User: How does a small helical binder grip a surface where charged and polar side chains, already content in water, surround only a few greasy ones? The target is putative 4-hydroxy-4-methyl-2-oxoglutarate aldolase 1 from flowering plants.

Target sequence: MAFVTTAEVCDANQEMIRSGQLRALQPVFQIYGRRQIFSGPVVTVKVFEDNGLIRHFLEEKGNGRVLVVDGGGSLRCAILGGNPVVQAQNNGWAGIIVNGCIRDVDEINGCDIGVRALASHPIKASKKGLGEQRVSLNIAGTRICDGEWLYADTDGILVSQIELSV

Starting binder: QFNPRDTPARRRRKAALKRLQEHGAAVEEERESGRETPESARENERRAQELLAELLAANKKYKADVERRLREAQ

A model of the two together, with the target as the first chain:
Amino acid sequence: MAFVTTAEVCDANQEMIRSGQLRALQPVFQIYGRRQIFSGPVVTVKVFEDNGLIRHFLEEKGNGRVLVVDGGGSLRCAILGGNPVVQAQNNGWAGIIVNGCIRDVDEINGCDIGVRALASHPIKASKKGLGEQRVSLNIAGTRICDGEWLYADTDGILVSQIELSV
Amino acid sequence: QFNPRDTPARRRRKAALKRLQEHGAAVEEERESGRETPESARENERRAQELLAELLAANKKYKADVERRLREAQ
């Protein structure tokens, strides 16, 4: 089955774009991880300078899901490091989107998983487990709801209210 | 050939998605050929909203079917 790019998905679904059912995230993320092309159903998490809830989710079976983390856009610390990403890869997560910073980039780039983040930062976040799960997020100019579908490649990131048959 | 994940609800959702996609392609062709008029643009938008509503309804039924099948598998 041939791969369909995010550009091709947009061209084929112009009516869904006009209606807001299909949206493109603003291009604010850097590309990390070895898997630059990935897609899956979304799990949402909202945290602020805390990585406990994120680590908890990535310890679960991913089943091809994408964890979308709103870290509030904080550039003061990393909310995702190498060990949770290795675990996410092993648990079958397709990708992790971070509205915030990550660390251990060399290790993350060796993992067969998609990672998007604003930047890297060497200082780690707290691990108190604070945050909200499965709530609506607003990141990169885009509302993202739990259970929507995400599609990513090197051109960008799309979110659809429904699964697109790609 | 039978696919356990290829259910009637899944097929109906795929068909509804395809119809919306095909409508969008037809509208784009109309615009590129210079045949679009104010009247046809209004009808095209009406049809797009109709097809989108059908897709969302089919998707809702598909999600309900998936949830039911997961419960039955426990």

Reply: It has to bury nonpolar surface without stranding polar groups or crowding its own helices. All structures and outcomes here are computed, so they are plausible but untested. Each mutant is compared with the parent sequence, the best binder design up to that point.

User: What does mutating alanine 48 to leucine do?

Reply: Ala48, on the binder's second helix, rests against target Glu15. Predicted binding is far weaker, and no reliable pose emerges. The gap probably fits a methyl group and little more.

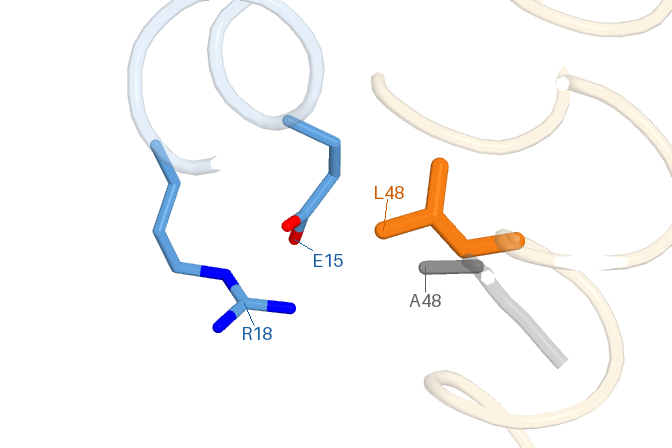
Alanine 48 to leucine near target Glu15 and Arg18, with the old side chain gray, the new one orange and target residues blue. These views use one predicted model apiece and draw its polar contacts as dashes; the text follows the consensus of the predictions, so the two can differ.

User: And glutamine 21 to histidine with asparagine 59 to phenylalanine?

Reply: Gln21, on the first helix, hydrogen-bonds to target Asn13, while Asn59, on the second, leans on target Ile162. The mutant is far inferior by the score and has no dependable placement. Either ring might fit badly where an amide sat.

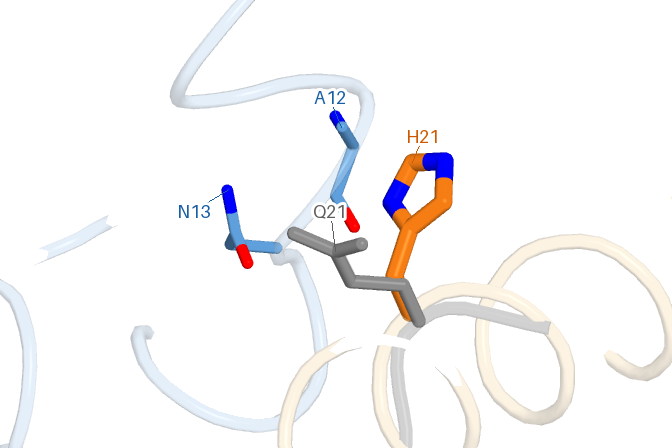
Glutamine 21 to histidine, overlaid on the parent's pose, with target Ala12 and Asn13.

User: What about leucine 20 to glutamate with leucine 56 to proline?

Reply: Leu20 lies against target Glu15, and Leu56 grazes target Gln21. The pair is predicted to impair binding severely, leaving the pose uncertain. Charge repulsion from Glu15 and a proline-kinked second helix are both plausible causes.

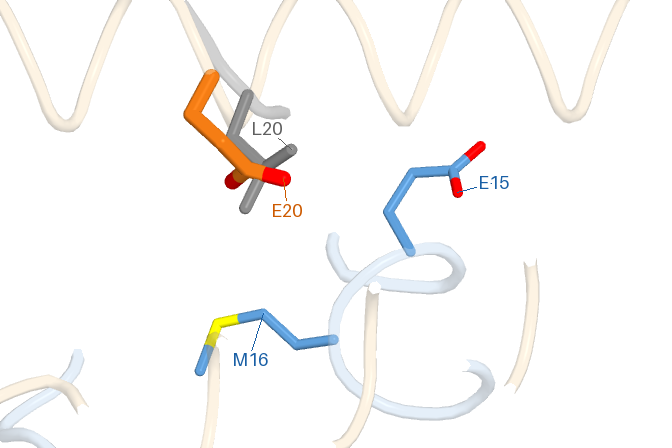
Leucine 20 to glutamate, overlaid on the parent's pose, with target Glu15 and Met16.

User: Lysine 14 to threonine with glycine 24 to asparagine?

Reply: On the first helix, Lys14 has no lasting target contact and Gly24 just brushes target Glu15. This is a poorer predicted binder, without a trustworthy pose. Asparagine may crowd the target, or threonine may weaken the helix.

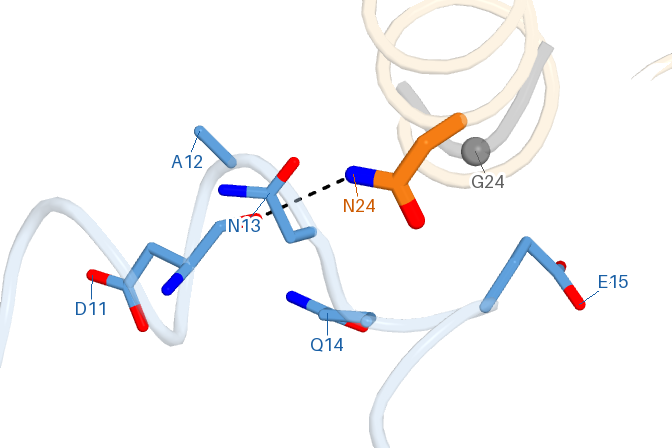
Glycine 24 to asparagine beside target residues Asp11 through Glu15.

User: How does arginine 13 to methionine fare?

Reply: Arg13, on the first helix, lies against target Glu163, forming a salt bridge and a hydrogen bond to its backbone. Predicted binding is much stronger, and this mutant becomes the parent sequence. Met13 only skims target Ile162 and Glu163, but binder Lys14 now bonds to the Glu163 backbone and binder Tyr62 also bonds to that residue. Methionine may suit the greasy Ile162 better while freeing Glu163 for other partners.

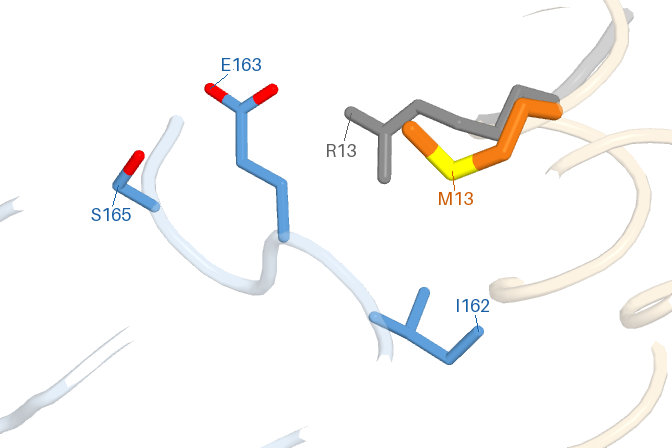
Arginine 13 to methionine with target Ile162, Glu163 and Ser165.

User: And tyrosine 62 to histidine?

Reply: Tyr62 reaches from the second helix to hydrogen-bond with target Glu163. The mutation is predicted to improve binding and is carried forward. His62 keeps that bond, and the pose shifts. Binder Lys14 loses its bond, while binder Phe2 settles onto target Pro41, Gly64 and Trp149. The shorter side chain may let the binder reach this nonpolar patch.

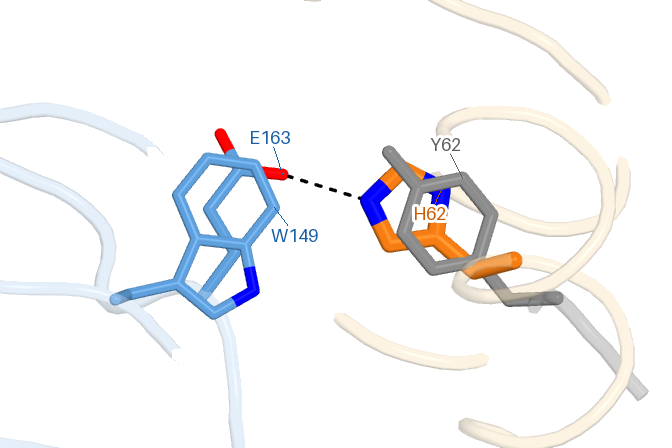
Tyrosine 62 to histidine with target Trp149 and Glu163.

User: What happens with glutamate 28 to leucine?

Reply: Glu28, on the first helix, hydrogen-bonds to target Gln14. Predicted binding is essentially unchanged, so the parent stays. Leucine hardly reaches Gln14, suggesting that the bond is worth little, perhaps because water competes for it.

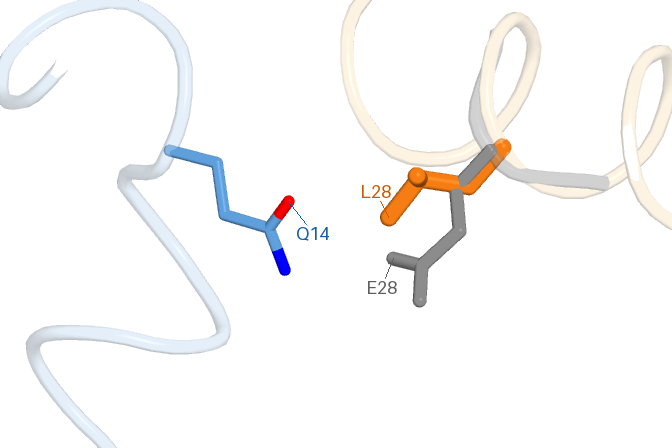
Glutamate 28 to leucine beside target Gln14.

User: Lysine 60 to arginine?

Reply: Lys60, on the second helix, makes no consistent contact with the target. The mutant is about level by the score and is not kept. Arginine preserves the charge and finds no partner either.

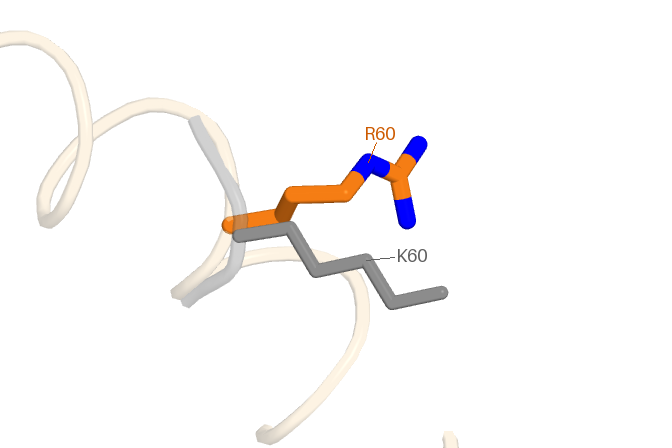
Lysine 60 to arginine, with no target residue close enough to draw.

User: What about proline 4 to lysine?

Reply: Pro4, in the binder's N-terminal loop, sits against target Glu163. The result is a much poorer predicted binder. Lysine makes no stable contact, and although binder Lys63 now meets target Gly147, Phe2 leaves its patch entirely. Proline's rigidity probably holds the loop in position.

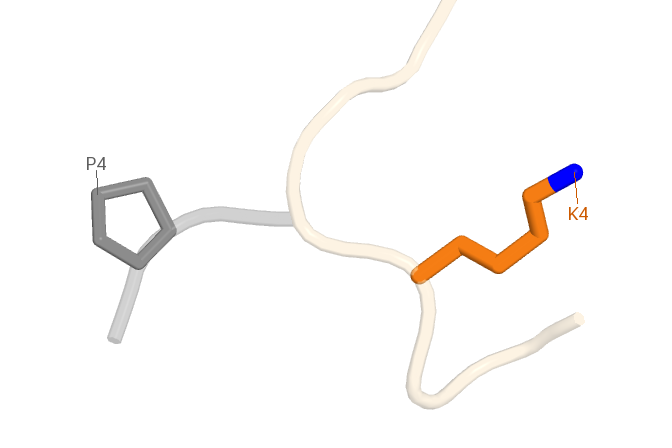
Proline 4 to lysine, with the parent overlaid on the new pose and no target residue close enough to draw.

User: Aspartate 65 to glutamate with alanine 73 to glycine?

Reply: On the second helix, Asp65 has no regular target contact, and Ala73 lightly touches target Lys61 and Asn63. Together they are predicted to impair binding greatly. Neither new residue engages the target, while binder Phe2 loses target Trp149 and binder Pro4 loses target Glu163. The loop seems disturbed, though the contacts don't show why.

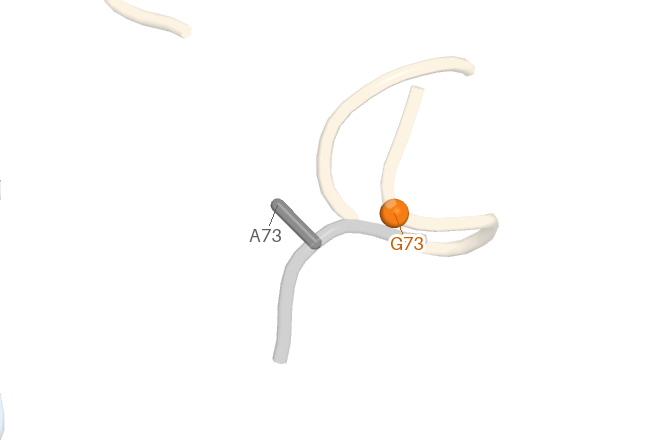
Alanine 73 to glycine, with the parent overlaid on the new pose and no target residue close enough to draw.

User: And methionine 13 back to arginine, with lysine 63 to arginine?

Reply: In this parent, Met13 nestles against target Ile162, and Lys63 skims target Gly147. Predicted binding is far weaker. Arg13 regains its salt bridge and backbone bond with target Glu163, but the pose shifts and binder Phe2 loses its patch. Arg63 has no steady partner. This fits the earlier preference for methionine at 13, although Arg63 may contribute.

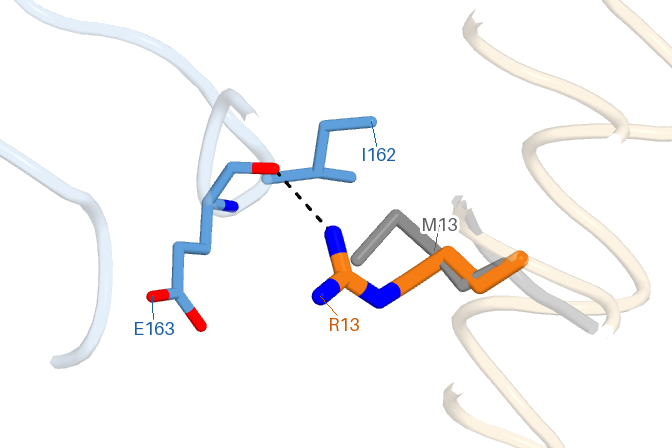
Methionine 13 to arginine with target Ile162 and Glu163.

User: How about leucine 52 to histidine?

Reply: Leu52, on the second helix, presses against target Gln21. The mutant is inferior by the score. Histidine hydrogen-bonds to that glutamine and touches target Glu15 and Ser19, but these contacts may not repay the cost of taking a polar ring out of water.

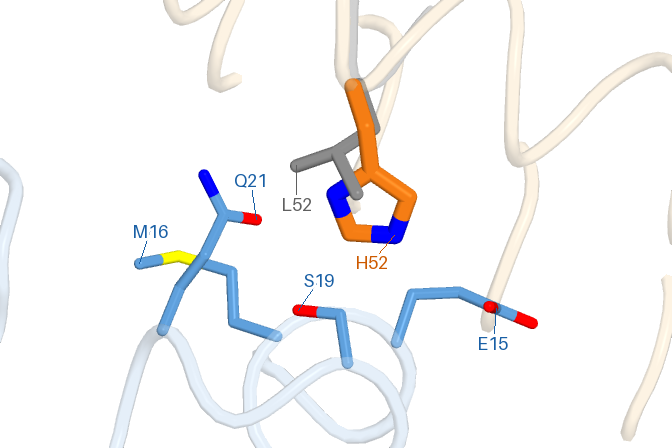
Leucine 52 to histidine among target Glu15, Met16, Ser19 and Gln21.

User: Valine 27 to alanine?

Reply: Val27, on the first helix, has no persistent target contact. Predicted binding stays about the same, and the parent is retained. Alanine makes no contact either, so the lost bulk seems dispensable.

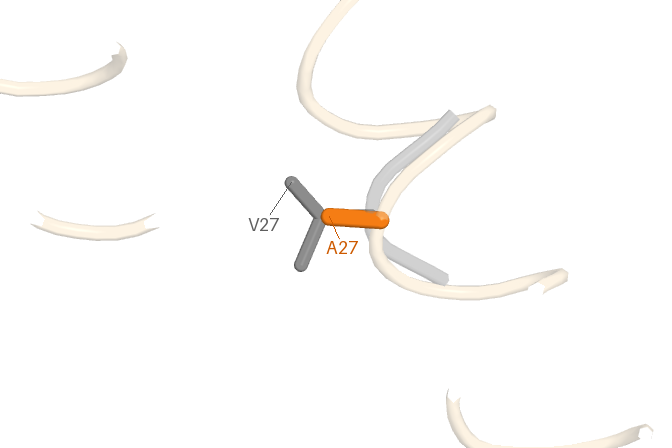
Valine 27 to alanine, with no target residue close enough to draw.

User: What does lysine 61 to proline do?

Reply: Binder Lys61 lies within the second helix, without a steady target partner. The mutant is far inferior by the score. Proline doesn't engage the target, and although neighboring His62 now rests on target Glu163, binder Phe2 comes off its patch. Lacking a backbone NH, proline probably distorts the helix.

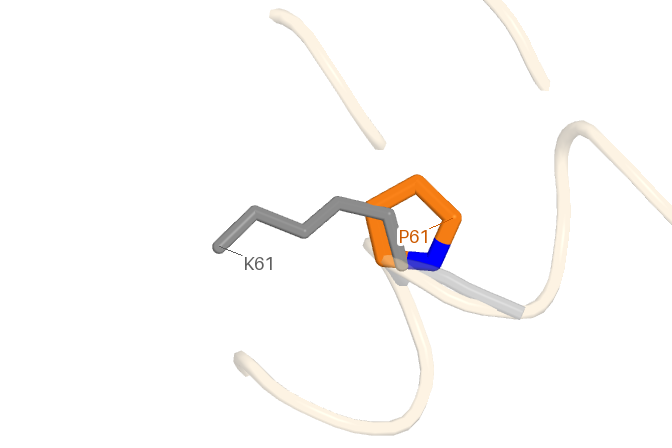
Lysine 61 to proline, with no target residue close enough to draw.

User: And arginine 69 to glutamine with alanine 73 to glycine?

Reply: Near the end of the second helix, Arg69 makes no sustained target contact, and Ala73 grazes target Lys61 and Asn63. This is a better predicted binder and becomes the parent sequence. Gln69 stays unpartnered, but the Gly73 backbone hydrogen-bonds to both target residues. Binder Gln74 bonds to the target Lys61 backbone, and binder Pro4 meets target Trp149. Glycine may let the helix end approach more closely, yet it also appeared in the poorer mutant with Glu65, so neither mutation alone can be credited.

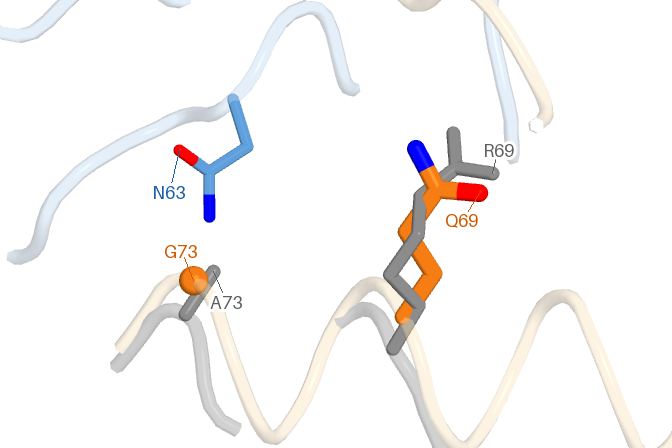
Alanine 73 to glycine and arginine 69 to glutamine, with target Asn63.

User: Phenylalanine 2 to tyrosine with arginine 31 to lysine?

Reply: Phe2 covers target Pro41, Gly64 and Trp149, while Arg31, on the first helix, sits near the like-charged target Arg18. The pair is predicted to impair binding. Tyr2 keeps the patch and adds a hydrogen bond to Trp149, and Lys31 stays clear of the target. Despite some new contacts elsewhere, binder Pro4 loses Trp149. The hydroxyl may nudge the loop, but the two effects can't be separated.

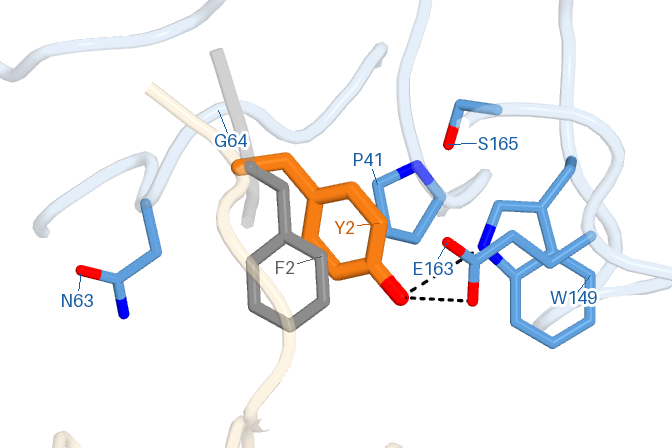
Phenylalanine 2 to tyrosine with target Pro41, Asn63, Gly64, Trp149, Glu163 and Ser165.

User: What about leucine 20 to tyrosine?

Reply: Leu20, on the first helix, still lies against target Glu15. Predicted binding is much weaker. Tyrosine touches both Glu15 and target Met16, and binder Asn59 gains a bond to the target Gln161 backbone, but binder Ala48 loses contact with Glu15. The larger ring probably wedges this snug region apart.

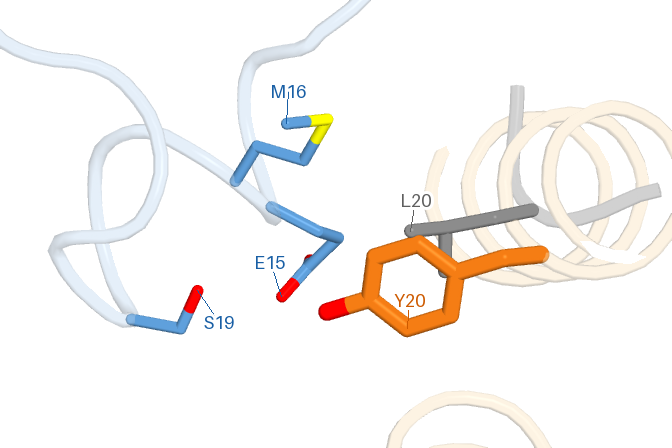
Leucine 20 to tyrosine with target Glu15, Met16 and Ser19.

User: Which design comes out best overall?

Reply: The one carrying Met13, His62, Gln69 and Gly73. It is far superior to the start by the score, with a confidently predicted interface.

Final binder: QFNPRDTPARRRMKAALKRLQEHGAAVEEERESGRETPESARENERRAQELLAELLAANKKHKADVERQLREGQ

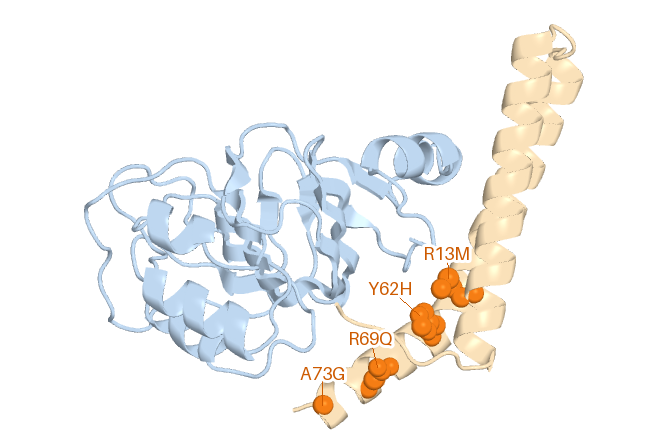
The final complex, with the target pale blue, the binder pale orange and side chains that differ from the start as orange spheres.

User: So what does this target want from a binder?

Reply: The predictions favor nonpolar cover on two patches. Target Pro41, Gly64 and Trp149 take binder Phe2, with Pro4, Val66 and Leu70 alongside. Target Ile162 and Leu164 take binder Met13, Leu55 and Leu17. Around target Glu15 and Gln21, they favor modest nonpolar side chains, namely alanine at binder position 48 and leucine at 20 and 52.

The favored design's polar links include binder His62 and Arg10 to target Glu163, binder Gln21 to target Asn13, and the Gly73 backbone to target Lys61 and Asn63. Binder positions 27, 28 and 60 tolerate the substitutions tried.

The predictions argue against extra bulk near target Glu15, proline within the second helix, and replacing binder Pro4 with lysine. They also caution against chasing polar contacts, since the Arg13 salt bridge and the His52 hydrogen bond both belong to poorer predicted binders.